Client: How does a binder grip a site that mixes oily and aromatic side chains with charges and a methionine-bearing loop? My target is a bacterial glyoxalase/bleomycin resistance/extradiol dioxygenase family protein, and my binder is a nanobody.

Target sequence: MEKLKPYLMFNGDCEEAVNFYKTCFNGEIAILRRYGDSPMEVPETQKNKILHVELQFWGGSILASDQMDSAESSKTANSSIQLSLGFEDPLKMEKTFNCLKQDGQVTMELKEQFWGEKFGMLTDKFGIKWMFNCPKKESA

Starting nanobody: QVQLVESGGGLVQVGGSLRLSCVVSGSDFAYDIVGWYRQAPGKRREMVADIFNFDMTKYAGSVKGRFTISRDNAKKTSYLQMNNVKPEDTGVYYCRLWDGRDYWGQGTQVTVSS

Structure prediction before any mutation:
């Protein structure tokens, strides 16, 4: 089955970020490749940086890497994109929200909205924007 | 099974241009490092160019400004555009893929004649 996988770009803190997400989502790192293990000749400061990593959780994946320079991607990186996390369990949503908000910024408090879902938004400490939604247990 | 097939080699005059292609099968490709290496007679195989995530590139000093590596992820193909070729560019050009393990193509001969 075809799946959309977000690819996140970092400027040297990819490993720290992915380990943070691994903890918050109780996920697994499926692939981790460093610049220093590759055949590329890179400066010593780049050898431990992440060339490519895949974090798997909840039946999906996030891909990520550290950029070697920010010339193309750093300006006005698309602020219209947010990652939406859908939950069936409001307690799991609250736990995940509270984990991801650490040293970040809550942009919408986690609370029931006029459309009937519990909803919240935050920007995490690495600058990734997250949305959280959990419908009330209504029959479909 | 990962397989690499190079093409586009041949005879080219000094100052001329040539484009090499490497078609890759059996890999995800888009997240792998793809490179071009060359070996002149009696010399060790040397890196010419690498391309990796989001078309970030590295070049050997001897080819910088003259050669351009690129990739087409939809076709799982890497290209080496060789411009303003010099006699010292003569050799067998090998495609390399790295996905945590190394894979090599069979090589394609490039001969620069005056």
């Amino acid at each position: 089955m075809e799946k959309l996988k977000p690819y996140l770009m970092f400027n040297g803190d990819c490993e720290e970020a992915v380990n943070f997400y691994k903890t918050c989502f109780n996920g697994e790192i499926a692939i981790l490749r460093r610049y220093g293990d590759s055949p590329m000749e890179v400066p010593e400061t780049q050898k431990n940086k992440i060339l490519h990593v895949e974090l798997q959780f909840w039946g999906g994946s996030i891909l990520a890497s550290d950029q070697m320079d920010s010339a193309e991607s750093s300006k006005t990186a698309n602020s219209s994109i947010q990652l939406s996390l859908g939950f069936e369990d409001p307690l799991k949503m609250e736990k995940t929200f509270n984990c991801l908000k650490q040293d970040g910024q809550v942009t919408m408090e986690l609370k029931e909205q006029f459309w009937g879902e519990k909803f919240g938004m935050l920007t995490d400490k690495f600058g990734i924007k997250w949305m959280f939604n959990c419908p009330k247990k209504e029959s479909a | 099974q990962v397989q690499l097939v190079e093409s586009g080699g041949g005879l080219v005059q000094v100052g001329g241009s040539l484009r090499l292609s490497c078609v890759v099968s059996g890999s995800d490709f888009a997240y792998d490092i793809v490179g071009w290496y060359r070996q002149a007679p009696g010399k060790r195989r040397e890196m010419v160019a690498d391309i990796f995530n989001f078309d970030m590139t590295k070049y050997a000093g001897s080819v910088k400004g003259r050669f351009t590596i690129s990739r087409d992820n939809a076709k799982k193909t890497s290209y080496l555009q060789m411009n303003n070729v010099k006699p010292e560019d003569t050799g067998v050009y090998y495609c390399r893929l790295w996905d945590g393990r190394d894979y090599w193509g069979q090589g394609t001969q490039v001969t620069v004649s005056s």

Consultant: It has to cover nonpolar surface while leaving polar groups a partner or access to water. All structures and binding outcomes here are computational estimates, with no measurement behind them. Numbering runs sequentially along each chain, rather than by an antibody scheme.

The target's strands present Y7, M9, R33, L51, H52 and L63, and a loop supplies S38 through E41. The nanobody meets them with its three binding loops, CDR1, CDR2 and CDR3. Each trial is compared with the baseline, the best design so far.

Client: What does D99Y in CDR3 do?

Consultant: It underperforms the starting design in silico. Binder D99 has a backbone hydrogen bond with target R33, whereas the tyrosine variant cannot be placed reliably. A backbone bond need not depend on the side chain, but aspartate's small size or negative charge may suit the arginine's surroundings.

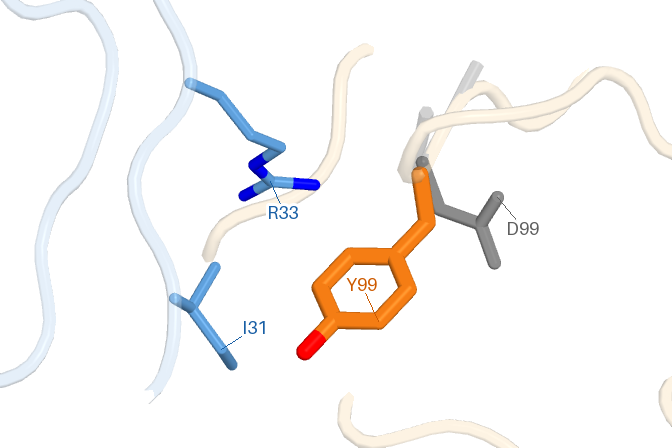
D99Y near target I31 and R33, with the old side chain gray, the new one orange and target residues blue. Only one of the repeated predictions is pictured each time, with dashes for its possible hydrogen bonds; the text counts only contacts that most of the models share.

Client: How about I33E in CDR1 with F52M in CDR2?

Consultant: The pair gives a poorer predicted binder. Binder I33 rests against target M40 and L51, and binder F52 against target Y35 and M40. No dependable pose emerges afterward. Putting a charge on that oily patch could be costly, as could losing the ring.

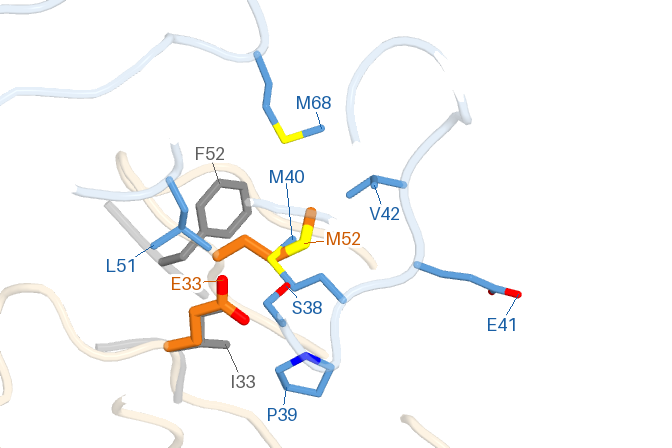
I33E and F52M, overlaid on the earlier pose, near target P39, M40, L51 and M68.

Client: And D32E in CDR1 with W98F in CDR3?

Consultant: This variant underperforms in silico. Binder D32 forms a salt bridge with target R33, while binder W98 spans target R33, D37, S38 and P39. The new contacts are uncertain. Both mutations preserve chemical class, so the acid's reach or the ring's breadth may matter.

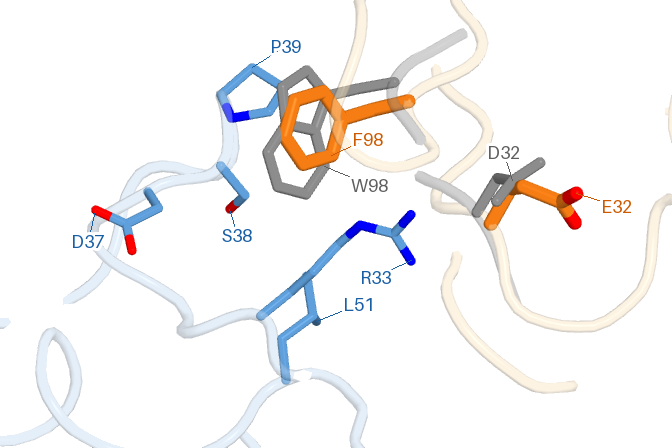
W98F and D32E beside target R33, D37, S38 and P39.

Client: What happens with D99L and D102Q, both in CDR3?

Consultant: Predicted binding is poorer. Binder D102 has no consistent target contact to lose, while D99 has its backbone bond with target R33. The variant's position is unresolved. Removing two negative charges might make the loop less suited to that arginine, but neither mutation is tested alone.

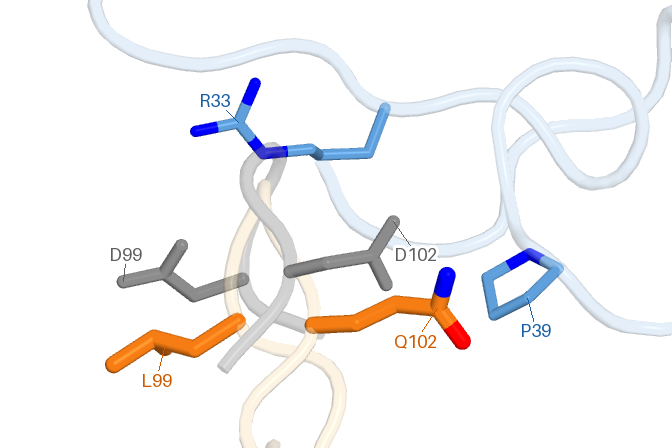
D99L and D102Q with target R33 and P39.

Client: Suppose each loop changes, with Y31H, F54L and G100Y?

Consultant: In silico, that underperforms the baseline. Binder Y31 nestles against target Y7, H52 and L63, binder F54 lies on target Y7 and M9, and binder G100 grazes target R33. The mutations shrink two aromatic side chains and add bulk at a glycine. Without a trustworthy new pose, the cause stays open.

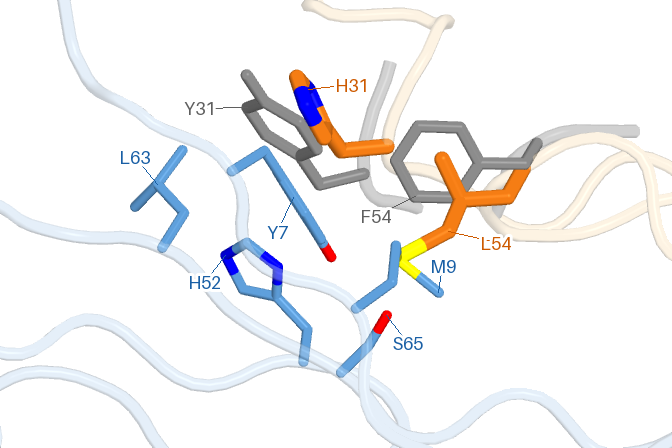
Y31H and F54L among target Y7, M9, H52 and L63.

Client: What about Y31N alone?

Consultant: It makes a poorer predicted binder, with no clear placement on the target. Asparagine is small and polar, and probably cannot replace the broad face that tyrosine offers target Y7, H52 and L63.

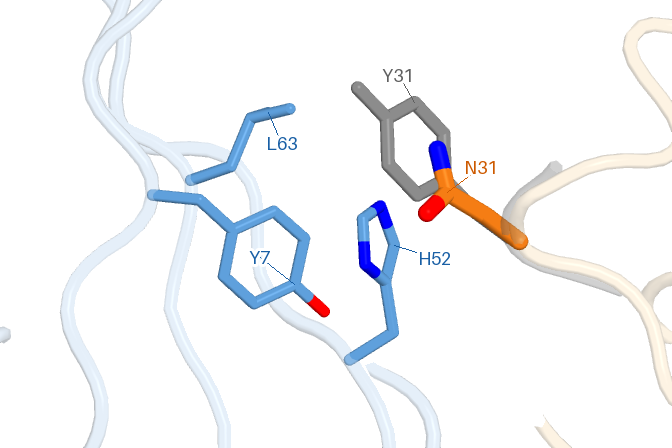
Y31N beside target Y7, H52 and L63.

Client: And Y31I with G100A?

Consultant: Together they underperform in silico, and their contacts cannot be assigned. Isoleucine is nonpolar but branched, so it may fit the tyrosine's patch badly. Alanine could also restrict the binder's backbone near target R33.

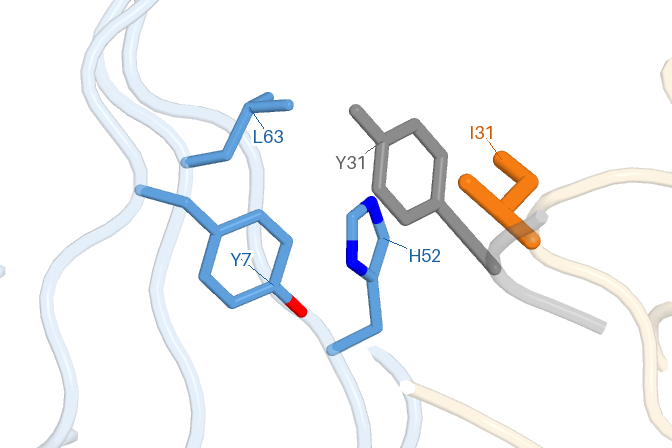
Y31I with target Y7, H52 and L63.

Client: How do D32E, R96K and G100R fare?

Consultant: The result is a poorer predicted binder. In the baseline, binder D32 pairs with target R33, and binder R96 in CDR3 leans on target P39. The variant has no convincing pose. An added arginine might repel target R33, though either of the other mutations could be responsible.

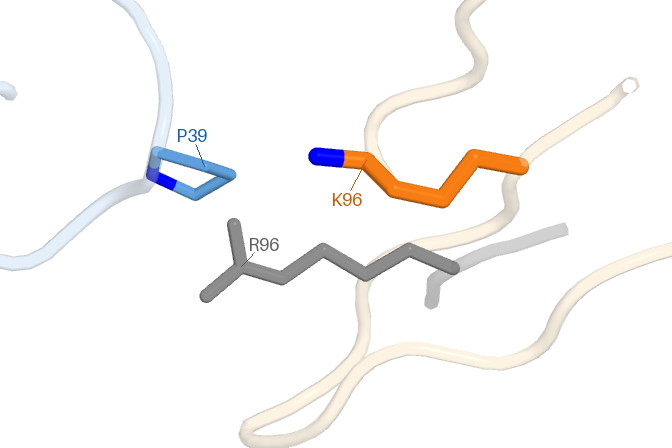
R96K next to target P39.

Client: What does K58N in CDR2 give?

Consultant: It outperforms the starting design in silico and becomes the baseline. The lysine lies against target M40, while asparagine only brushes target M40 and E41. Those lighter contacts do not explain the gain, although a shorter, neutral side chain may be easier to accommodate beside methionine.

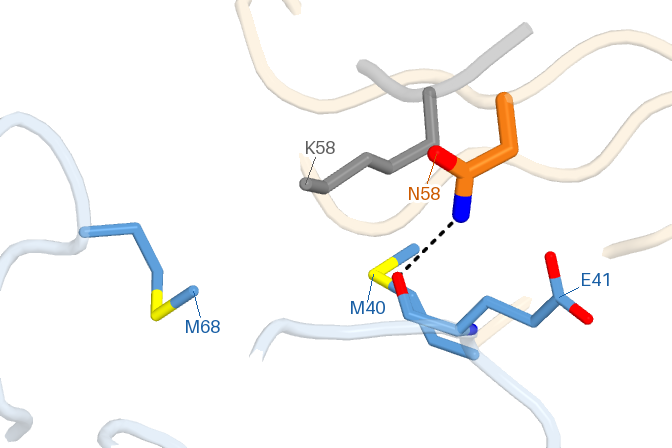
K58N near target M40, E41 and M68.

Client: On that background, what about N53I and F54E in CDR2?

Consultant: They yield a better predicted binder, and both carry forward. In the starting design, binder N53 hydrogen-bonds to target Y7, but with K58N present neither N53 nor F54 holds a steady contact. The new I53 meets target M9, while binder E54 has no regular partner. Binder D50 also gains contact with target M40, and binder F52 with target H52. Added nonpolar packing plausibly helps, but the credit belongs to the pair.

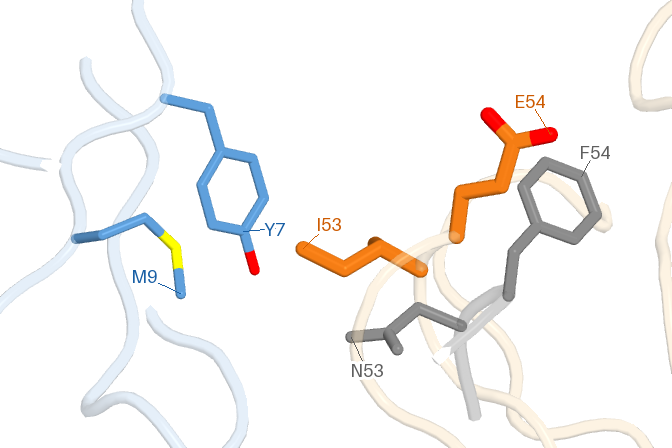
N53I and F54E with target Y7 and M9.

Client: What does Y31H do by itself?

Consultant: It underperforms the new baseline by a wide margin in silico. Tyrosine's packing against target Y7, H52 and L63 gives way to an undetermined pose. Histidine keeps a ring, but apparently one too small or too polar for this patch.

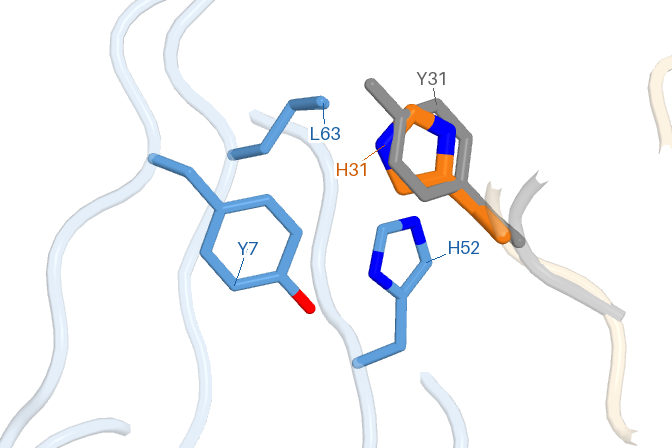
Y31H among target Y7, H52 and L63.

Client: And I53P?

Consultant: That is a far poorer predicted binder. Binder I53 touches target M9, and the proline variant finds no reliable arrangement. Proline restricts the backbone and removes its amide hydrogen, so it may distort CDR2 as well as forfeit that contact.

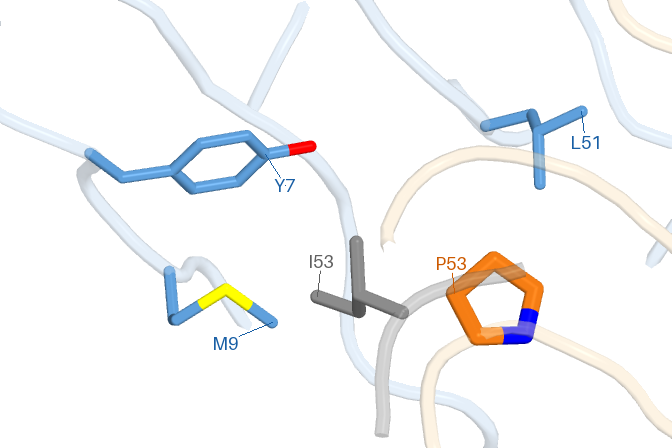
I53P near target Y7, M9 and L51.

Client: How does F52W compare?

Consultant: It underperforms heavily in silico. In this baseline, binder F52 sits against target L51 and H52. Where tryptophan would sit is unclear, but its fused rings may be too large for the space.

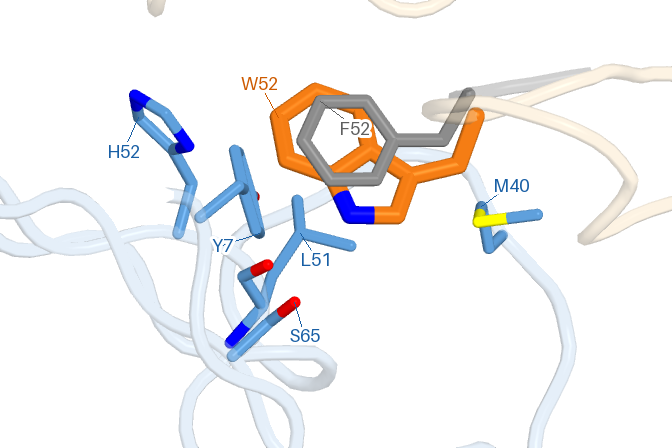
F52W, overlaid on the earlier pose, near target Y7, M40, L51 and H52.

Client: What if Y31H comes with R96K and G100N?

Consultant: Predicted binding is much poorer. The mutations alter the tyrosine on target Y7, H52 and L63, the arginine on target P39 and the glycine skimming target R33, leaving no credible pose. Y31H alone causes a large drop, so this says little about its companions, except that they do not rescue it.

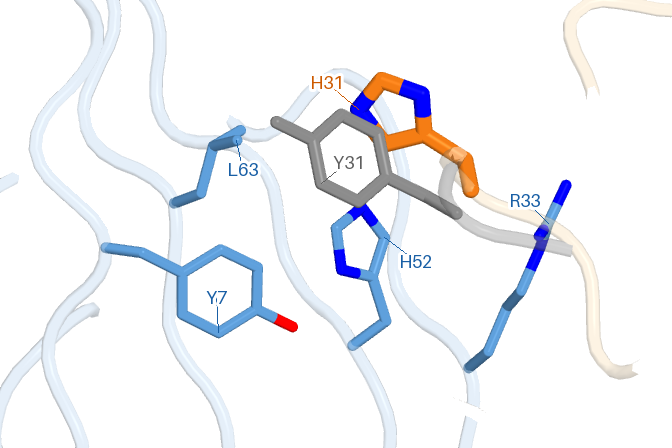
Y31H, overlaid on the earlier pose, with target Y7, R33, H52 and L63.

Client: Y31F with F52Y removes one hydroxyl and adds another. What follows?

Consultant: The exchange underperforms in silico. Binder F31 retains target Y7, H52 and L63, suggesting that the ring supplies that packing. Binder position 52 trades target H52 for M40, keeps target L51 and adds a hydrogen bond to its backbone. Meanwhile, the salt bridge from binder D32 to target R33 disappears. That loss may outweigh the new bond, which is why the whole interface needs checking.

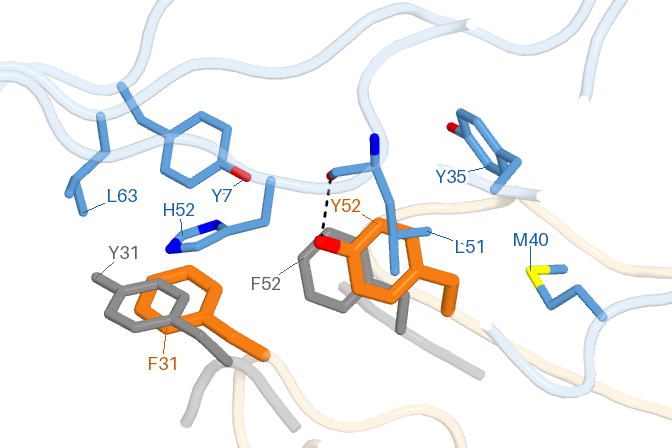
F52Y and Y31F among target Y7, M40, L51, H52 and L63.

Client: What about I33V in CDR1, with I51L and T57V in CDR2?

Consultant: This trio outperforms the baseline in silico and is carried forward. Binder V33 keeps isoleucine's contacts with target P39 and M40 but loses target L51. The binder's own position 51, previously without a steady contact, now grazes target M40. Binder V57 lightly touches target M40 and M68, where threonine skims only M68. Elsewhere, binder N58 settles against target E41, and binder D50 leaves target M40. The fit around the target loop may improve, though no single mutation can be credited.

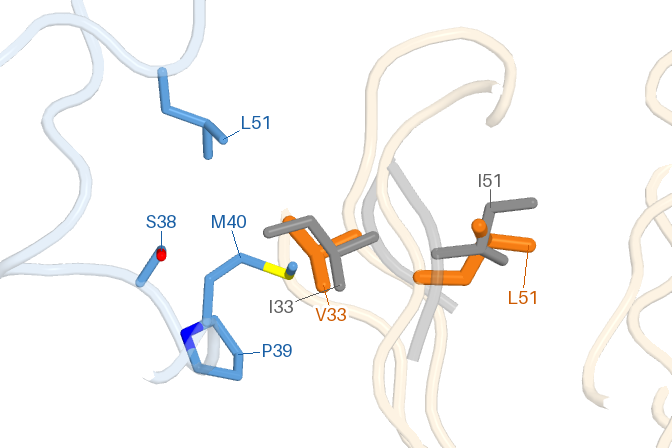
I33V and I51L near target S38, P39, M40 and L51.

Client: How do I53L and M56F in CDR2 behave with W98N?

Consultant: They make a poorer predicted binder, in a different pose. In the baseline, binder I53 now rests on target Y7, M56 on target Y35 and M68, and W98 on target R33 and D37 through P39. Afterward, binder L53 has no stable partner, F56 meets target W115 and F119, and N98 meets target T107. Losing tryptophan's broad surface might release the original pose, but the three effects cannot be separated.

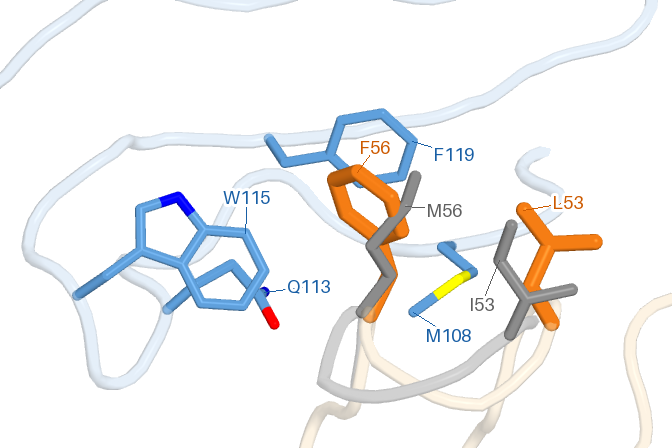
M56F and I53L, with the old binder overlaid on the new pose, near target M108, Q113, W115 and F119.

Client: And D32E, D50Y and D99F, one in each loop?

Consultant: That combination greatly underperforms in silico. Binder D32 and D99 engage target R33 through the salt bridge and backbone bond, and binder D50 lies against target P39. The variant cannot be positioned with confidence. Lengthening one acid and replacing two with bulky rings could disturb the charge pairing or crowd the interface.

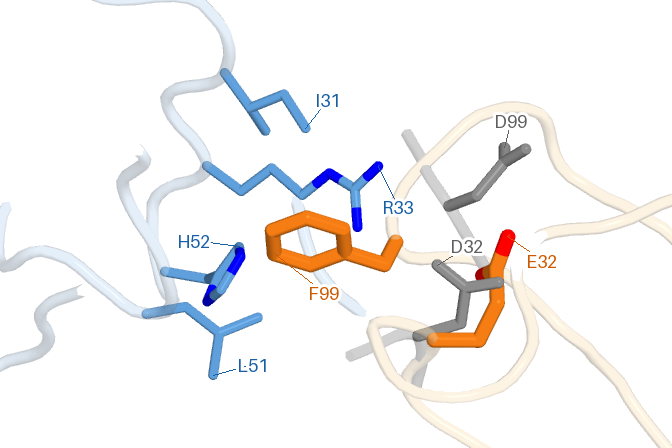
D99F and D32E, overlaid on the earlier pose, with target I31, R33, L51 and H52.

Client: Which design comes out best overall?

Consultant: The one carrying I33V, I51L, N53I, F54E, T57V and K58N. It is a far better predicted binder than the start, with moderate confidence in its modelled interface.

Its sequence is: QVQLVESGGGLVQVGGSLRLSCVVSGSDFAYDVVGWYRQAPGKRREMVADLFIEDMVNYAGSVKGRFTISRDNAKKTSYLQMNNVKPEDTGVYYCRLWDGRDYWGQGTQVTVSS

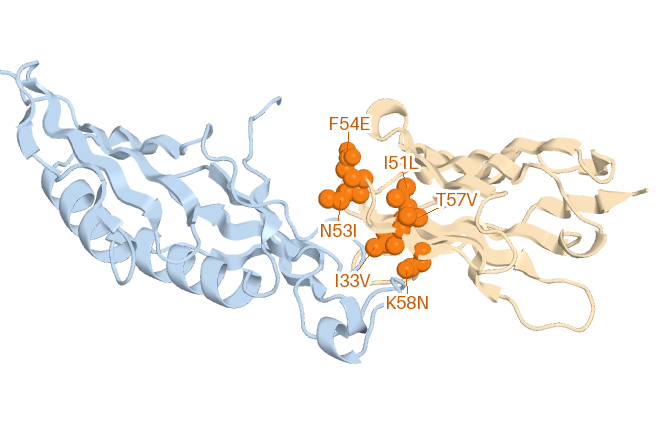
The whole final complex, with the target pale blue, the binder pale orange and side chains that differ from the start as orange spheres.

Client: So what does this target want from a binder?

Consultant: The predictions favor aromatic rings of the right size on its strands: binder Y31 against target Y7, H52 and L63, and binder F52 against target L51 and H52. Nonpolar side chains extend the contact, with binder I53 on target Y7 and binder M56 on target Y35 and M68.

Around target R33, they favor short acids, with binder D32 making the salt bridge and D99 a backbone hydrogen bond, joined by another from binder Y31. The broad ring of binder W98 links that arginine to the target loop. Along the loop, binder V33, D50 and R96 meet target P39, and the small, neutral binder N58 hydrogen-bonds to the backbone of target E41.

Single mutations argue against histidine or asparagine at binder position 31, tryptophan at 52, proline at 53 and tyrosine at 99. The predictions also disfavor designs with a longer acid at 32, a charge at 33 or a smaller side chain at 98, though those cautions rest only on combined mutations.